Scientist: The target is a DUF2202 domain-containing protein from Rhodobacterales: MKNGMFTGPGGNRGAGSGDGINNNNGGPDAYTDEDIANLLYMLEEEKLAGDIYEALYDQTGLQIFANIAESEDSHVAALLAQADVMDIDVSAILAEPAGSFVNPDLQALYDTLLAQGSESATAALEVGVLIEETDIVDLQEAASSVEGTALAAVYDNLLDGSANHLDAFEAWLGA

The starting design is a 70-residue minibinder: MTKAERRRARIERVVAELIALFREARRLREAGEGSGEVDDQISALMNMLLKYAVLTGDPGYQARVEEAVA

This is the structural model for those sequences.
Amino acid sequence: MKNGMFTGPGGNRGAGSGDGINNNNGGPDAYTDEDIANLLYMLEEEKLAGDIYEALYDQTGLQIFANIAESEDSHVAALLAQADVMDIDVSAILAEPAGSFVNPDLQALYDTLLAQGSESATAALEVGVLIEETDIVDLQEAASSVEGTALAAVYDNLLDGSANHLDAFEAWLGA
Amino acid sequence: MTKAERRRARIERVVAELIALFREARRLREAGEGSGEVDDQISALMNMLLKYAVLTGDPGYQARVEEAVA
């Protein structure tokens, strides 16, 4: 099951800095302010998914939510590790308890989707699909902005995970 | 139902919720009340529709909301 997902193209022995290829594996100088903002957004979006799935597990008892919430914890951990490599301060995000977010758009999304998913077990599963479908769009856009970097490889791994989560929720809805 | 049919039904529910939220925001403003929480919900769901436009290649859902509440 090991695959050769490596940091960006061209390795790390290039002649110099500044040619648009990632020569600083995760260092701040390799990424733009927009790339950093996107990482912080994706970090909280993965937390939002995990927090909603934990709440919906508590409400429904459906094991799919507990299982995917654990997967979202791994996604958050992967993004935290990348933020550390990039020397990004995530302390404000880490201070937020479950269900609370620094980004107000994500706070509103959490509140809205949790309310929707609390209506029934079917509604909970549909919220899972909503989260994964939109997470996939966001991950694809974030990855394309940093193509060829270690961060893009992390986003690609999370994309694979979200695709699996989506398939799982759809299978439960189709059963 | 196919996956595509389920997705369309989900998007239609988001559209319907948005229309209701826009009408509630209007009602609150006409009553002289704050609509900030409802406006935040609108923003969140509109952003979701934009992502669905990307995912499906169908940009018409946002316009339908805007037309319904014009």

How does it sit on the target?

Colleague: The structures and every effect on binding here come from computation, not measurement. From the binder's first helix, Lys3, Arg6, Arg7 and Arg10 face an acidic patch formed by target Glu126, Glu133 and Glu170. Its second helix lays Ala44, Leu45, Met48, Tyr52, Val54 and Leu55 across a largely nonpolar surface that includes target Leu109, Leu113, Leu130 and Val137, while binder Lys51 reaches target Tyr41 and Asp138.

Scientist: Call the best design so far the parent. How does a candidate fare against it with these binder swaps: lysine 3 to proline, arginine 10 to glutamate, leucine 45 to arginine and methionine 48 to arginine?

Colleague: It is predicted to fare far worse, with no reliable placement on the target. Binder Glu10 would face the glutamates that Arg10 pairs with, and the new arginines would bring charge against target Thr112, Leu113 and Leu130. Proline might also disturb the first helix, so no single swap can take the blame.

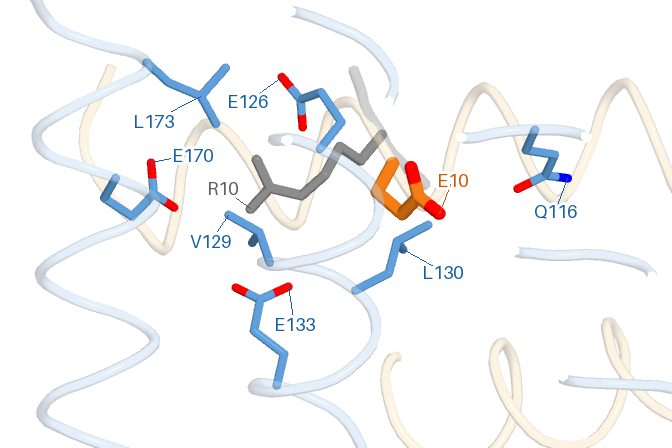
Arginine 10 to glutamate is overlaid on the parent's pose near target Glu126, Glu133 and Glu170, with the old side chain gray, the new one orange and target residues blue. Only one of the repeated predictions is pictured each time, with dashes for its possible hydrogen bonds; the text goes by what most predictions agree on, which may be fewer bonds.

Scientist: Is binding worse or better with arginine 7 to tyrosine, alanine 44 to phenylalanine, leucine 45 to lysine and tyrosine 52 to glutamate?

Colleague: Far worse, by prediction, and the binder's position becomes uncertain. Target Glu133 would lose its salt bridge from binder Arg7 and face a like charge where Tyr52 offers a hydrogen bond. Phenylalanine may also crowd target Ala108 and Leu109.

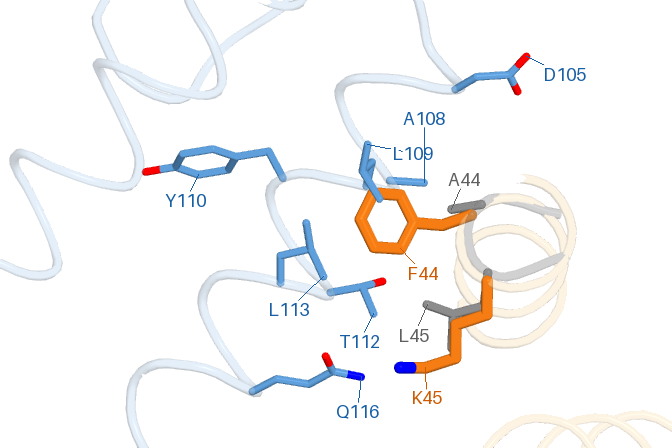
Alanine 44 to phenylalanine and leucine 45 to lysine are overlaid on the parent's pose beside target Ala108, Leu109 and Thr112.

Scientist: Does tyrosine 52 to phenylalanine undermine what the parent already does well?

Colleague: Yes, predicted binding is weaker. The ring still rests against target Leu130, but without its hydroxyl it cannot hydrogen-bond to target Glu133. The bond from binder Lys51 to target Tyr41 also disappears. Tyrosine seems suited to this boundary between nonpolar and acidic surface.

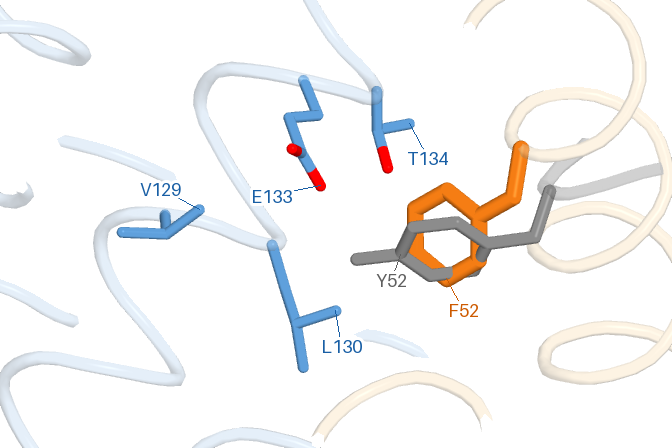
Tyrosine 52 to phenylalanine is shown with target Leu130, Glu133 and Thr134.

Scientist: If we swap arginine 10 to glutamine, does binding suffer?

Colleague: Yes, it is expected to suffer greatly, and no convincing complex emerges. Binder Arg10 forms salt bridges with target Glu126, Glu133 and Glu170 while lying against Val129 and Leu130. Glutamine is shorter and neutral, so the site probably needs arginine's reach and charge.

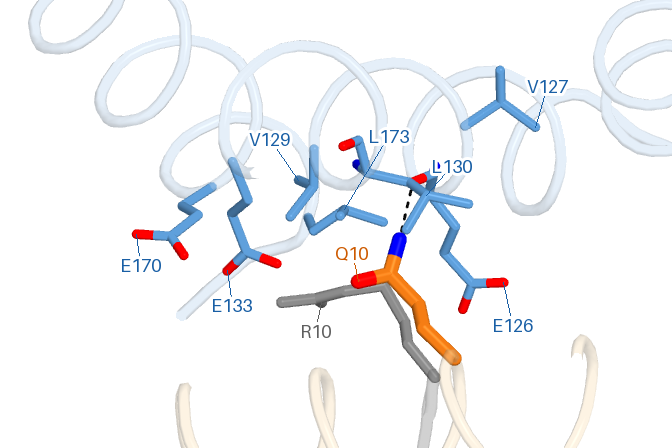
Arginine 10 to glutamine is shown among target Glu126, Glu133 and Glu170.

Scientist: Would lysine 3 to alanine, arginine 7 to phenylalanine, glutamate 17 to lysine and methionine 48 to phenylalanine hurt the binder's grip?

Colleague: Yes, the modelled grip is far weaker, with no dependable pose. The candidate removes positive charges beside target Glu170 and Glu133 and puts a rigid ring against Leu113 and Leu130. Binder Glu17 only grazes target Gln116 in the parent, but these effects cannot be separated.

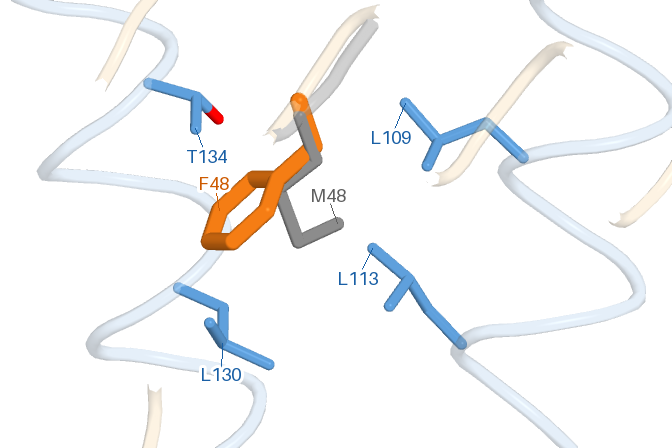
Methionine 48 to phenylalanine is overlaid on the parent's pose near target Leu109, Leu113 and Leu130.

Scientist: How does methionine 48 to leucine fare against the parent?

Colleague: It fares better in the predictions and becomes the parent. Methionine touches target Leu113 and Leu130, whereas leucine meets Leu109, Leu130 and Thr134. Its compact, branched shape may fit this hydrophobic patch more snugly. The gain comes despite binder Arg10 losing its bridge to target Glu170, and binder Leu45 its contact with target Thr112.

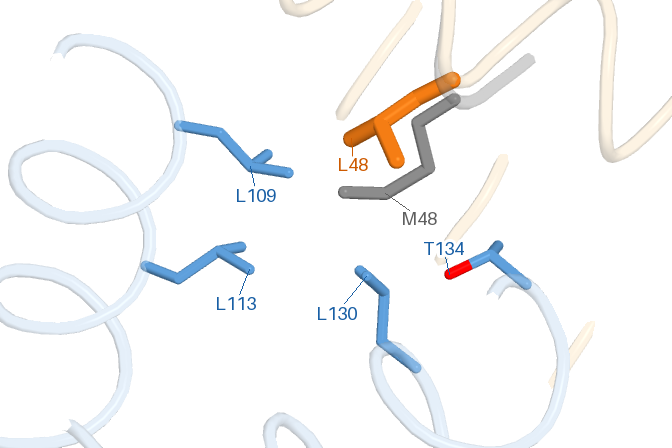
Methionine 48 to leucine is shown with target Leu109, Leu113, Leu130 and Thr134.

Scientist: Is binding worse or better with alanine 44 to isoleucine?

Colleague: Far worse, as computed. Alanine sits against target Ala108 and Leu109; isoleucine keeps only Ala108, and the binder shifts. Binder Lys3 and Arg10 gain salt bridges to target Asp167 and Glu170, but binder Ser43 and Lys51 lose hydrogen bonds to target Asp105 and Tyr41. There is probably too little room here for a bulky side chain.

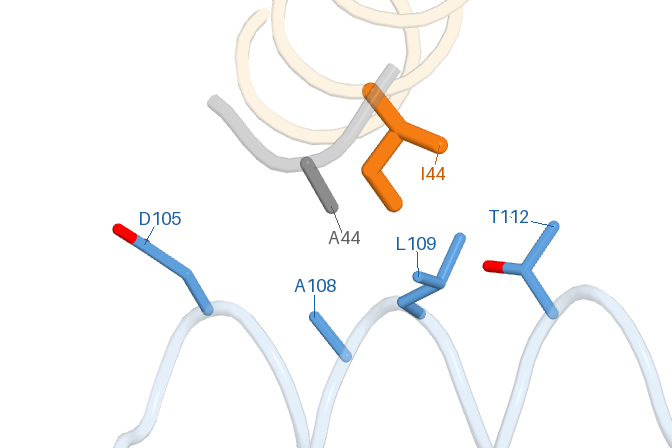
Alanine 44 to isoleucine is shown beside target Asp105, Ala108 and Leu109.

Scientist: Does leucine 50 to arginine undermine the parent's strengths?

Colleague: No, it is predicted to build on them, and the swap is carried forward. Leucine at this second-helix position makes no lasting target contact. Arginine reaches target Asp138 and Glu141 with salt bridges, hydrogen-bonds to the Pro9 backbone and touches Gly10, apparently exploiting acidic surface that leucine cannot use. Binder Arg13 also picks up target Gln116 and Glu119, and binder Asn47 meets target Thr7.

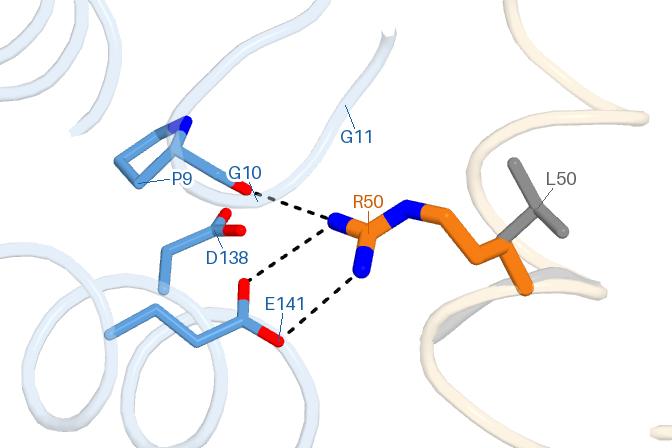
Leucine 50 to arginine is shown with target Pro9, Gly10, Asp138 and Glu141.

Scientist: With lysine 3 to isoleucine, arginine 6 to tyrosine, leucine 48 to alanine and lysine 51 to serine, would binding suffer?

Colleague: Yes, computed binding falls sharply, and the binder finds no clear seat. The swaps remove the charges that pair binder Arg6 with target Glu126 and Glu170, and binder Lys51 with target Asp138. Alanine would also leave a gap near target Leu109 and Leu130. Any of these losses could contribute.

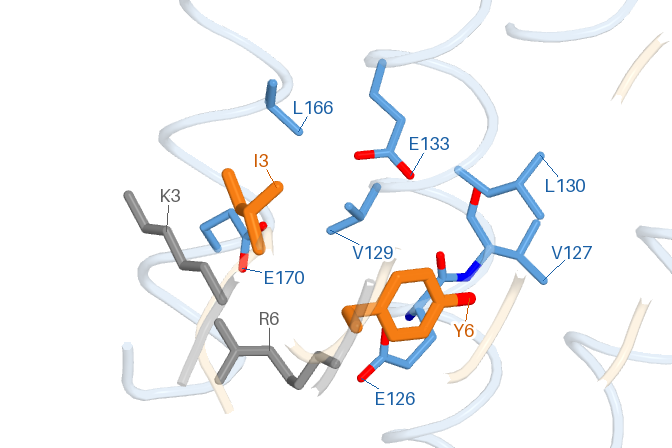
Arginine 6 to tyrosine and lysine 3 to isoleucine are overlaid on the parent's pose near target Glu126 and Glu170.

Scientist: Would arginine 7 to histidine hurt the grip?

Colleague: Yes, it is predicted to weaken it greatly. The salt bridge to target Glu133 becomes a hydrogen bond, while binder Lys3 loses touch with target Ala175, and binder Tyr52 with target Thr134. Histidine, shorter and mostly uncharged, likely complements the acidic patch poorly.

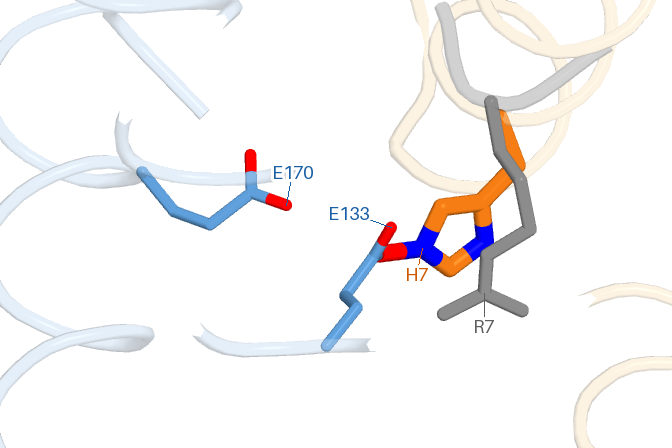
Arginine 7 to histidine is shown with target Glu133 and Glu170.

Scientist: How does glutamine 62 to arginine compare with the parent?

Colleague: It fares about equally in the predictions, so the parent stays. Neither side chain engages the target steadily from this third-helix position, though binder Asn47 loses contact with target Thr7. Extra positive charge seems to offer little without a partner.

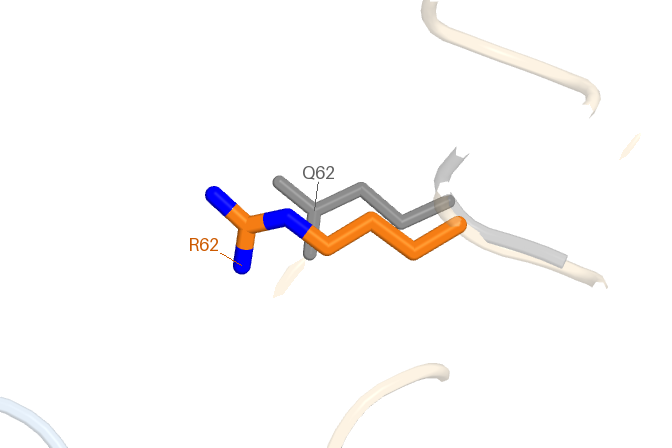
Glutamine 62 to arginine is shown with no target residue near enough to draw.

Scientist: Is binding worse or better with lysine 51 to phenylalanine?

Colleague: Predicted binding is far worse. Lysine lays its chain along target Thr134 and Val137, while its charged tip bonds to Tyr41 and Asp138. Phenylalanine cannot supply those polar bonds, which may be why the binder adopts a different pose, with the ring against target Asp73, Val76, Ala77 and Leu80.

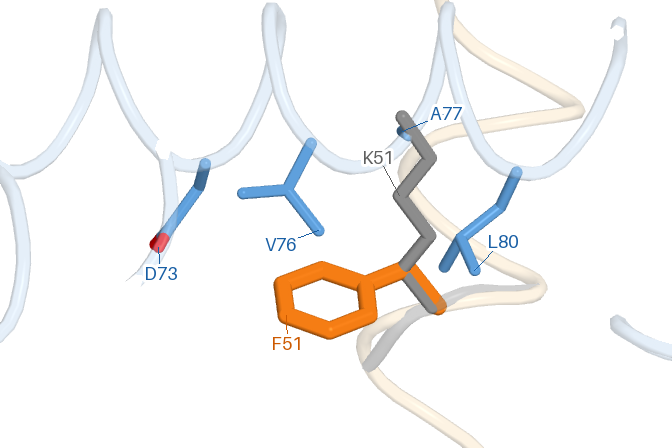
Lysine 51 to phenylalanine is shown near target Asp73, Val76, Ala77 and Leu80, with the parent overlaid on the candidate's pose.

Scientist: Do glutamate 17 to leucine, leucine 18 to threonine, phenylalanine 22 to tyrosine and glycine 36 to glutamate undermine the parent?

Colleague: No, together they improve modelled binding, and this candidate becomes the parent. None of the replaced residues has a stable target contact. Now binder Leu17 touches target Gln116 and binder Glu36 forms a salt bridge with target Lys2, while binder Thr18 and Tyr22 stay out of the interface.

Other contacts rearrange too. Binder Arg10 regains target Glu170, binder Leu45 regains target Thr112, and binder Arg13 leaves target Gln116 and replaces binder Arg6 in pairing with target Glu126. The credit belongs to the swaps as a group.

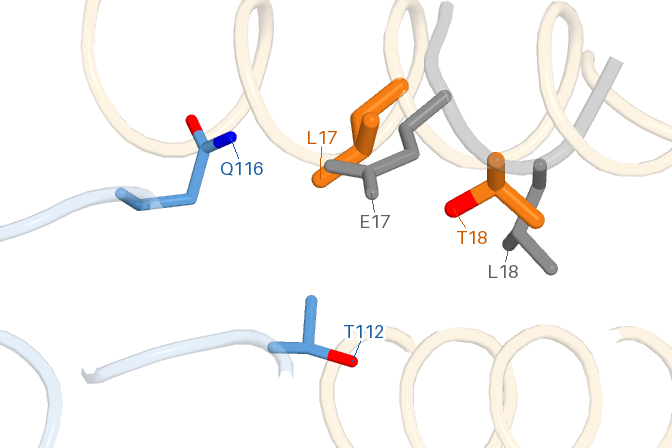
Glutamate 17 to leucine and leucine 18 to threonine are shown with target Thr112 and Gln116.

Scientist: If we swap serine 43 to threonine, does binding suffer?

Colleague: No, it is expected to hold about steady, and the parent keeps serine. Both side chains touch target Met1 from the second helix. Threonine, with its extra methyl group, also reaches target Met5, but that brings no clear benefit.

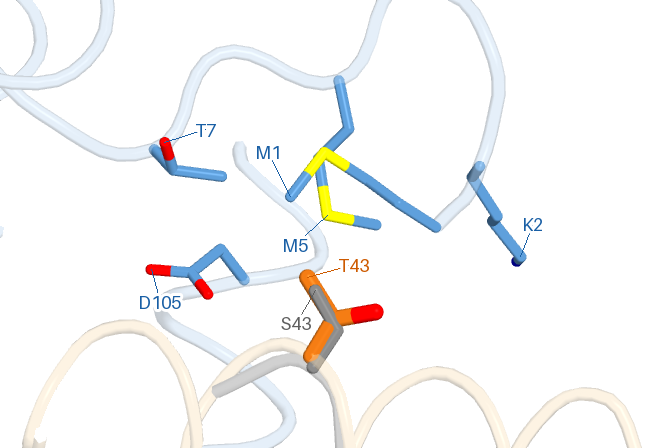
Serine 43 to threonine is shown beside target Met1 and Met5.

Scientist: Would leucine 17 to alanine hurt the grip?

Colleague: No, the predicted grip is about the same, and leucine stays. Alanine gives up the contact with target Gln116, and binder Gln41 and Leu45 lose theirs with target Thr112. Those contacts appear dispensable, which suggests that binder Leu17 is not the main source of its group's gain.

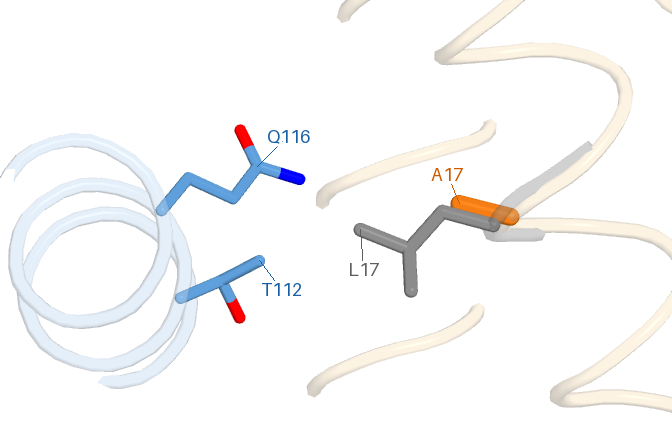
Leucine 17 to alanine is shown with target Thr112 and Gln116.

Scientist: How does a candidate with arginine 7 to tyrosine, aspartate 40 to glutamate, serine 43 to tryptophan and alanine 44 to valine fare?

Colleague: Far worse by prediction, with no trustworthy arrangement of the complex. In the parent, binder Asp40 pairs with target Lys2, and binder Arg7 now only brushes target Glu133. Valine may crowd target Ala108 and Leu109, and tryptophan may be too large beside Met1, but neither explanation is isolated.

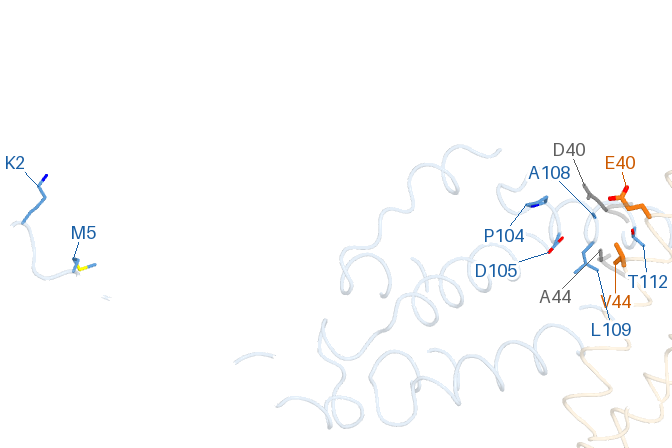
Alanine 44 to valine and aspartate 40 to glutamate are shown near target Lys2, Ala108 and Leu109.

Scientist: Which design comes out best overall?

Colleague: The one carrying methionine 48 to leucine, leucine 50 to arginine, glutamate 17 to leucine, leucine 18 to threonine, phenylalanine 22 to tyrosine and glycine 36 to glutamate. It is predicted to bind far better than the start, with a confidently modelled interface.

Its sequence is: MTKAERRRARIERVVALTIALYREARRLREAGEGSEEVDDQISALMNLLRKYAVLTGDPGYQARVEEAVA

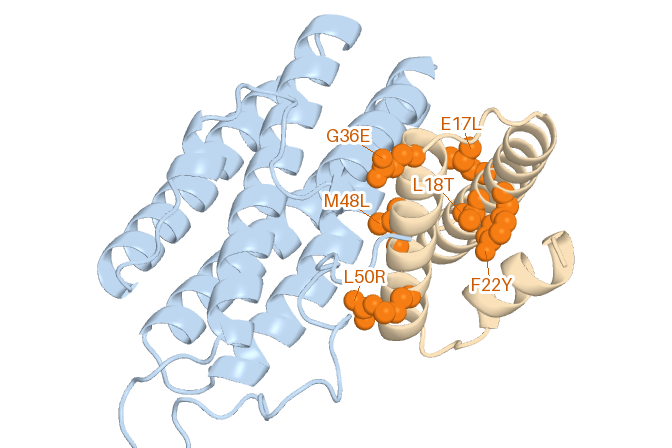
The whole final complex is shown with the target pale blue, the binder pale orange and side chains that differ from the start as orange spheres.

Scientist: What does this target want from a binder?

Colleague: The predictions favor a closely fitted hydrophobic center flanked by long, positively charged side chains. On one side, binder Arg10 and Arg7 face the acidic patch around target Glu133. On the other, binder Lys51 holds target Tyr41 and Asp138, and binder Arg50 pairs with target Glu141, despite lying near target Arg13. Between them, the binder does best with a small alanine at 44, leucine at 48 and tyrosine, hydroxyl included, at 52.

Binder positions 17, 43 and 62 tolerate the single swaps tried there. The predictions argue against removing the charge at 7, 10 or 51 and against adding bulk at 44, even when new contacts appear elsewhere.